# Shaping a minibinder around a tryptophan

A tryptophan offers its broad ring from a helix of our target, pyridoxamine 5-phosphate oxidase from Vibrio (possibly just one domain of it). Facing it is a helical minibinder of 94 residues. All structures and binding effects here come from computation, with nothing measured.

Target: MSINLSTLPANEKNKIELDKQASFLVWKLREAKAVPDEIDQQAAKIVDDAEKASFLESVDKYKRVMGVA

Starting binder: SLKELEKTKETLEGVEQVSELFSNEIISVKMALGILDGIANEEGVPEEVKRIVKKLSEKIDTENLSEKEKRRLIKKSLSEIIEFLRKKKEELEN

Predicted complex (target, then binder):
């Protein structure tokens, strides 16, 4: 089985985009421009389990960086 | 319009905050770009802001830039966006 399948690049592009969304959402939480429910709502839109886990991991990372609970 | 002015002021405040966080090295290149991308994609954000952010992201993604060069470009783009928004705010207020 070849590991050069195009599906790897697509999943990585999605995770990069989700990481950007996570950074923006956490920044909004810090600035009181969003409520905590918005993280759950965004996660619920993510169908792929691996992508959802990646998004939530990114959120946790950025919360630590930004000092958000 | 009042809606346009309010969005411009909101966007300006947000970008000014990102500029401060980035200049003080509180947020990384990656995080600054992610926040700017989010700001640029919000409803009602002026097209010029979207254009500047898109051009910045494309340049950083496609060129082999050092970390120092990336920081310089981000600071330049932040200044351009802030200058544009301040001018637009004045135009909408008068």

Each round makes substitutions in the running best, initially this starting binder.

## Round 1

Gain, loss or no change from G14L with Q17D?

Result: A large predicted loss. In the binder's first helix, Gly14 grazes the target's Trp27 and Lys33, while Gln17 hydrogen-bonds to its Glu31. The variant has no reliable pose. Aspartate may repel that glutamate, and leucine may crowd the tryptophan.

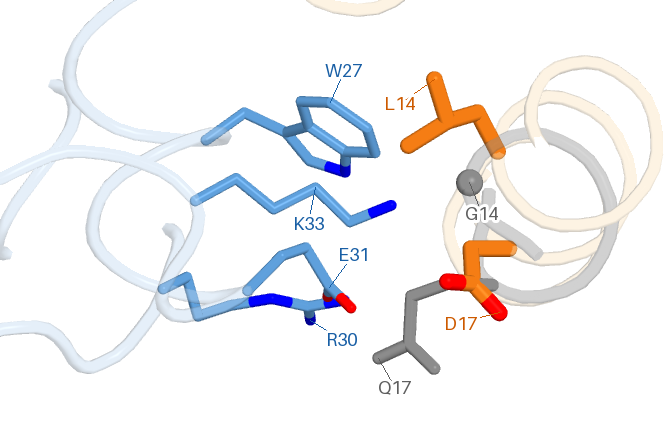
Q17D and G14L near target Trp27 and Glu31, with old side chains gray, new ones orange and target residues blue. Dashes in these pictures mark polar contacts in a single prediction; the text goes by what most predictions agree on, which may be fewer bonds.

## Round 2

After K30N and M31V, does the binder hold the target more or less avidly?

Result: Less avidly, the prediction says. In the second helix, Lys30 forms a salt bridge with target Asp19, and Met31 rests against target Tyr62 and Met66. The variant cannot be placed confidently; perhaps valine is too short to replace methionine.

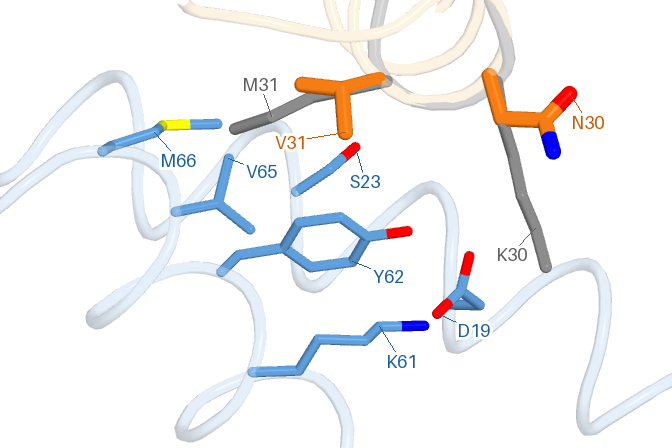
M31V and K30N near target Asp19, Tyr62 and Met66.

## Round 3

How does the L21N, I35G variant compare with the running best?

Result: Its predicted affinity falls far short. Binder Leu21 skims target Trp27, Arg30 and Met66, while binder Ile35 lies against the Phe24 and Trp27 rings. No dependable pose emerges. Both substitutions remove nonpolar surface, and glycine may also loosen the helix.

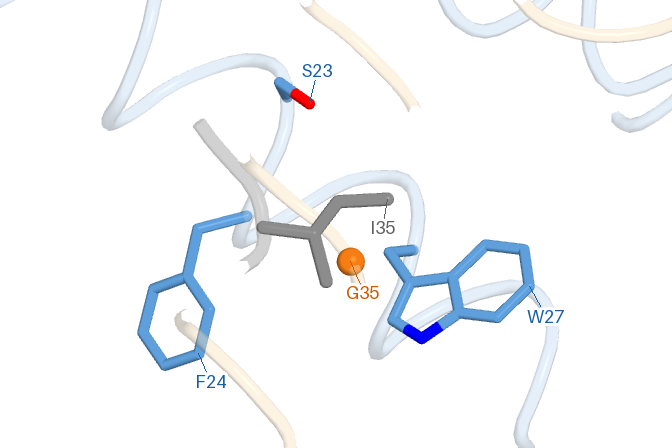
I35G near target Phe24 and Trp27.

## Round 4

Would M31N, D37Y, G38I and I39W make a stronger or weaker candidate?

Result: Much weaker, as modelled, with no settled pose. These second-helix substitutions turn Met31 polar and add bulk at Asp37, Gly38 and Ile39, which face target Glu17, Phe24 and Trp27 respectively. Lost packing and crowding are both plausible.

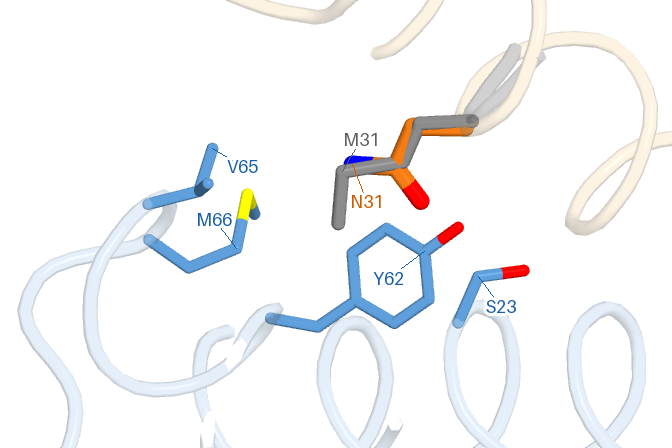
M31N near target Tyr62 and Met66, with the variant laid onto the earlier pose.

## Round 5

Where does D37N with E42M land relative to the running best?

Result: Far below it in predicted binding. Asparagine removes a negative charge near target Glu17, which sounds helpful, and methionine replaces a loop glutamate leaning on target Phe24. Yet the pose becomes uncertain, and the old contacts do not explain why.

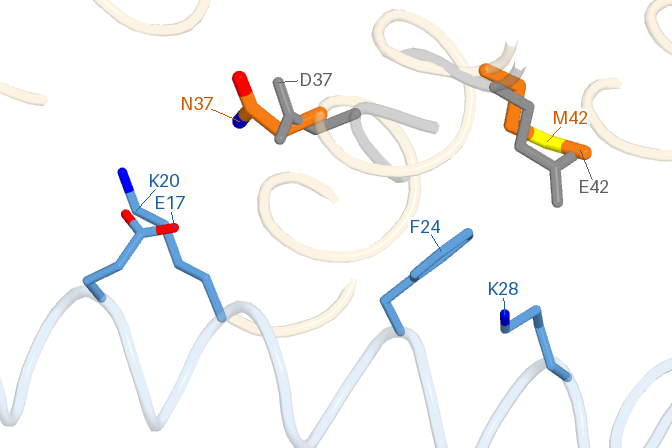
E42M and D37N near target Glu17 and Phe24.

## Round 6

Quick check on Q17L, K30Q, I35R and I39K: gain, loss or wash?

Result: A predicted loss. The binder adopts a different pose, with its Leu17 against target Ser23, Phe24 and Trp27. Its Arg35 leaves those rings to pair with target Asp19, while its Gln30 and Lys39 make no lasting contact. Charging both isoleucine positions may spoil the original fit.

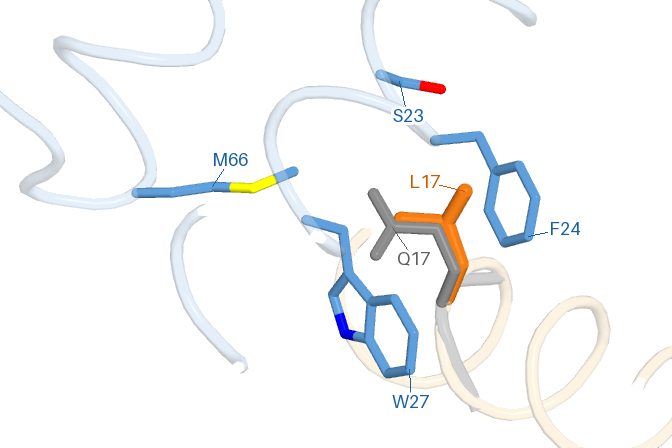
Q17L near target Ser23, Phe24 and Trp27, with the old binder laid onto the new pose.

## Round 7

Do K30E and D61E bring a gain, a loss or no change?

Result: A predicted gain, and both carry forward. In the third helix, Asp61 has no steady partner, but the longer Glu61 reaches target Leu5 and forms a salt bridge with target Lys20. That may outweigh two apparent costs: binder Glu30 puts a like charge beside target Asp19, and binder Val18 slips off Trp27.

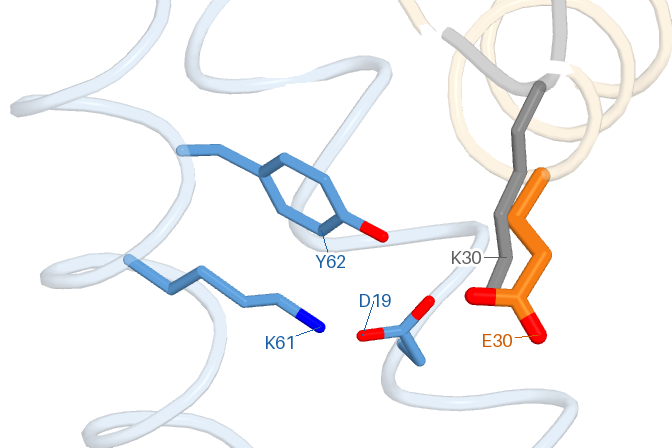
K30E near target Asp19 and Lys61.

## Round 8

After L21F, M31T, E42F and E61D, is binding more or less avid?

Result: Far less avid, by prediction, with no trustworthy pose. Aromatic rings replace binder Leu21 and Glu42, while shorter side chains replace Met31 and Glu61. The shortening probably costs reach toward target Tyr62, Met66 and Lys20, though any of the four could be responsible.

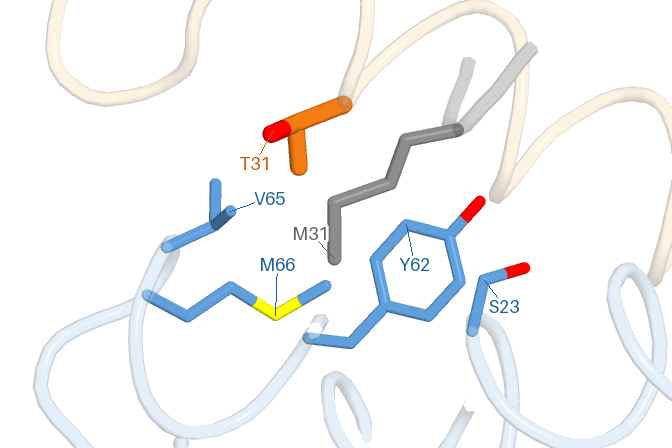
M31T near target Ser23, Tyr62 and Met66.

## Round 9

How does I27T with M31K compare with the running best?

Result: It falls well short in computed affinity, and its placement is unresolved. The binder's loop residue Ile27 only brushes target Met66, whereas its Met31 nestles against Ser23, Tyr62 and Met66. Lysine has methionine's reach, but its charge likely suits this largely nonpolar patch poorly.

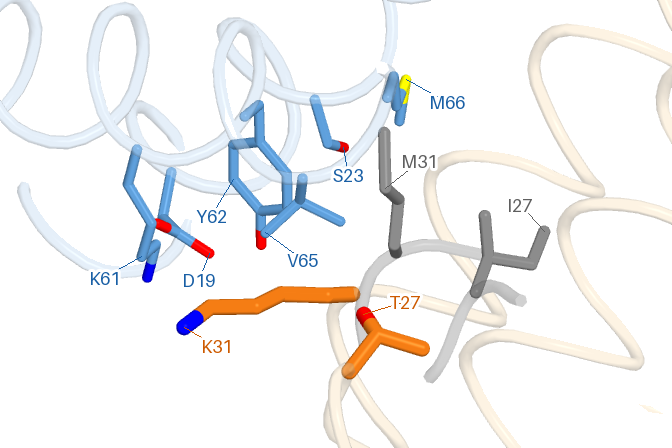
M31K and I27T near target Tyr62 and Met66.

## Round 10

Would E10K, I39H, E61P and N64R make a stronger or weaker candidate?

Result: Much weaker in the model, with no clear pose. Binder Lys10 could repel target Lys33, histidine makes the Trp27 contact more polar, and arginine replaces a loop asparagine touching target Ser2. Proline cannot keep the salt bridge to target Lys20 and may distort the third helix.

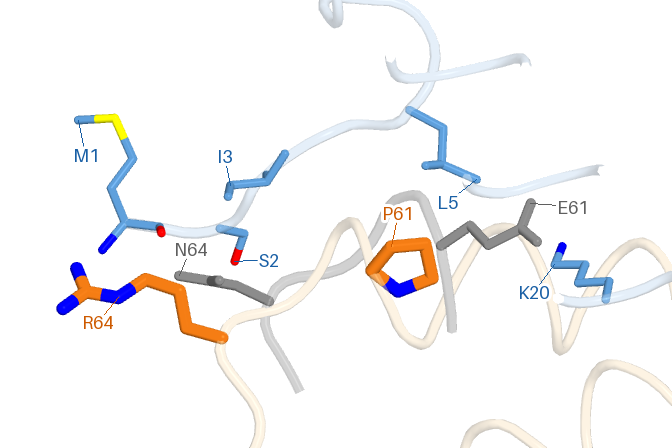
E61P and N64R near target Ser2, Leu5 and Lys20.

## Round 11

Where does the L21K, I39V variant land?

Result: Far below the running best in predicted binding, without a convincing pose. Lysine brings positive charge to a spot near target Arg30, and valine offers target Trp27 less surface than isoleucine. Either could hurt.

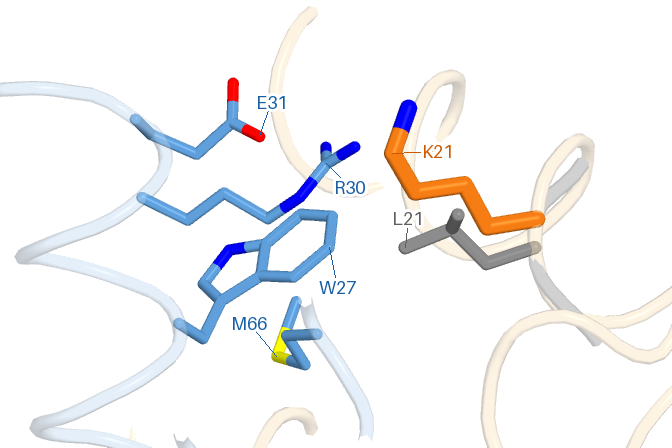
L21K near target Trp27, Arg30 and Met66.

## Round 12

G34S plus N64K: gain, loss or wash?

Result: A large predicted loss, leaving the pose in doubt. Binder Gly34 lies close to target Lys20, Ser23 and Phe24, where even serine may not fit. Lysine also replaces the asparagine touching target Ser2, so glycine's role is unproven.

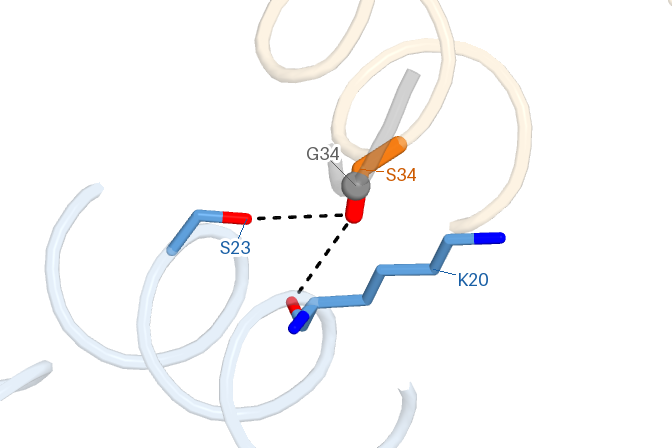
G34S near target Lys20 and Ser23.

## Round 13

Gain, loss or no change from Q17S with E30R?

Result: A predicted gain, so both join the running best. Binder Ser17 keeps glutamine's hydrogen bonds to target Trp27 and Glu31, and binder Arg30 turns a repulsion with target Asp19 into a salt bridge. Binder Val18 returns to Trp27 and Leu21 meets the target's Arg30, though Ile35 leaves Ser23. The smaller serine may allow a snugger fit.

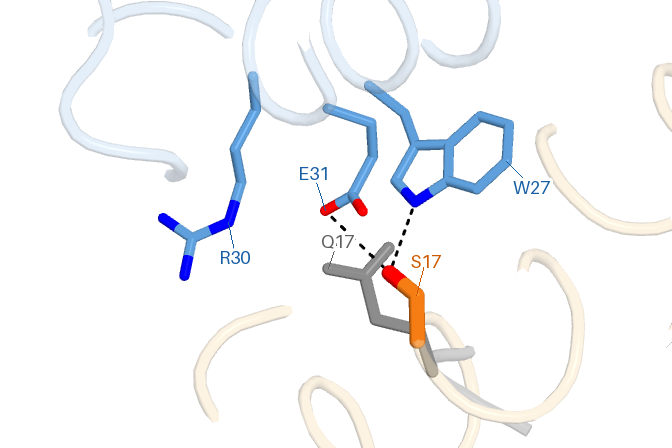
Q17S near target Trp27, Arg30 and Glu31.

## Round 14

After L21M and I35L, does the binder grip more or less avidly?

Result: Much less avidly, the model suggests. Binder Met21 adds target Trp27 to its Arg30 contact, Leu35 still meets both aromatic rings, and Asp37 gains a salt bridge to target Lys20. These contacts do not explain the drop; precise side-chain shape may matter.

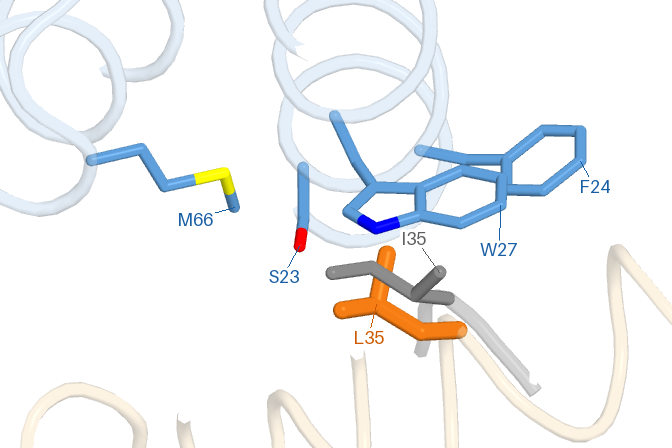
I35L near target Phe24 and Trp27.

## Round 15

How do D37E, I39V, E42P and E61K compare with the running best?

Result: They fall far short in predicted affinity. Binder Glu37 and Glu13 gain salt bridges to target Lys20 and Lys33, and Val39 still touches Trp27. But binder Pro42 abandons Phe24, Val18 loses Trp27, and the new Lys61 sets a like charge beside Lys20. The added bridges apparently cannot compensate.

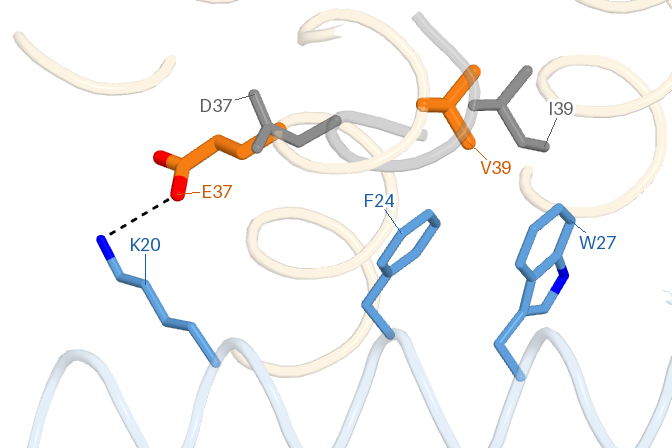
I39V and D37E near target Lys20, Phe24 and Trp27.

## Round 16

Would E13M with I39K be a stronger or weaker candidate?

Result: Far weaker, as computed. Binder Met13 loses glutamate's faint contact with target Lys33. Binder Lys39 still lies against Trp27, but Ser17 no longer packs there. Lysine may be a poor stand-in for isoleucine's compact, branched shape.

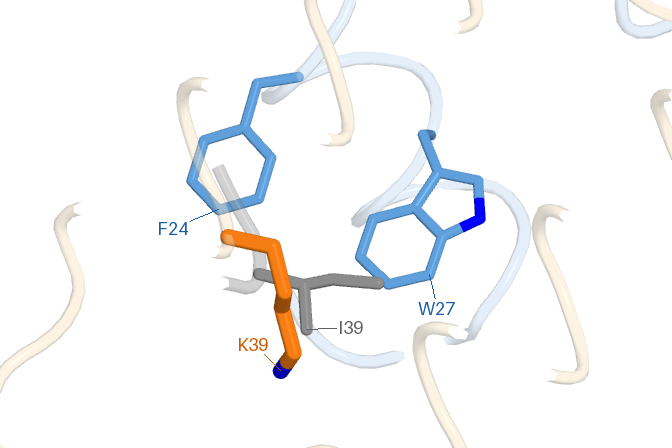
I39K near target Phe24 and Trp27.

## Round 17

Where does the S28G, R30Q, E83K, E90K variant land?

Result: Above the running best in predicted binding, and all four are kept. Binder Gln30 gives up the salt bridge to target Asp19. Position 28, in a loop, and positions 83 and 90, in the fourth helix, have no steady target contact before or after. Binder Leu21 shifts from target Arg30 to Met66, and Asp37 nears the like-charged Glu17. The contacts leave this gain unexplained.

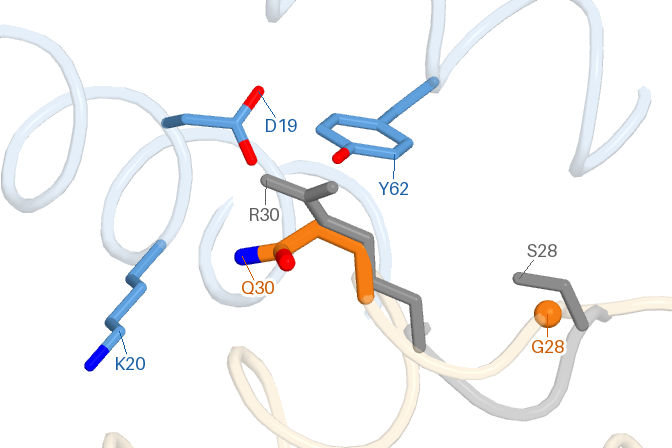
R30Q and S28G near target Asp19, Lys20 and Tyr62.

## What this target wants

The overall best comes from round 17 and carries Q17S, S28G, K30Q, D61E, E83K and E90K. Its modelled interface is confident, and its predicted binding far exceeds the starting binder's.

Final binder: SLKELEKTKETLEGVESVSELFSNEIIGVQMALGILDGIANEEGVPEEVKRIVKKLSEKIETENLSEKEKRRLIKKSLSEIIKFLRKKKKELEN

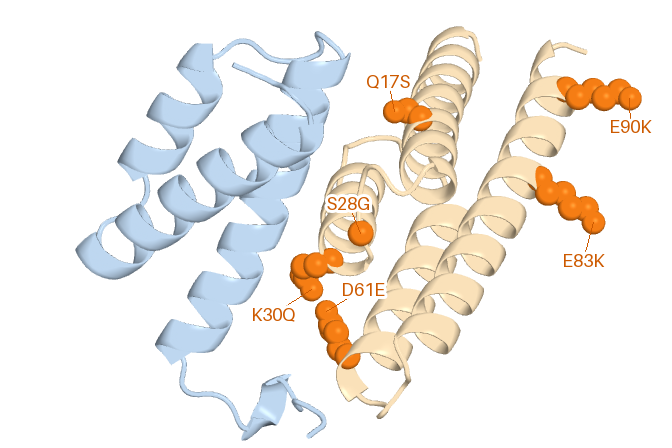
The final complex, with the target pale blue, the binder pale orange and side chains differing from the start as orange spheres.

The predictions favor a closely fitted nonpolar core: binder Ile35 and Ile39 against the target's Phe24 and Trp27 rings, Met31 reaching Tyr62, Val65 and Met66, and Leu21 beside Met66. Every variant altering one of these four fares worse, although substitutions always come in groups, so individual roles are inferred.

Around that core, they favor a small hydrogen-bonding serine at binder position 17 for target Trp27 and Glu31, a glutamate at 61 long enough to reach Lys20, and Glu42 against Phe24. Binder position 30 tolerates positive, negative and neutral side chains, so its salt bridge looks optional. The modelled outcomes argue against charging, shrinking or reshaping the core, adding bulk at the binder's interface glycines, or trading aromatic packing for extra salt bridges.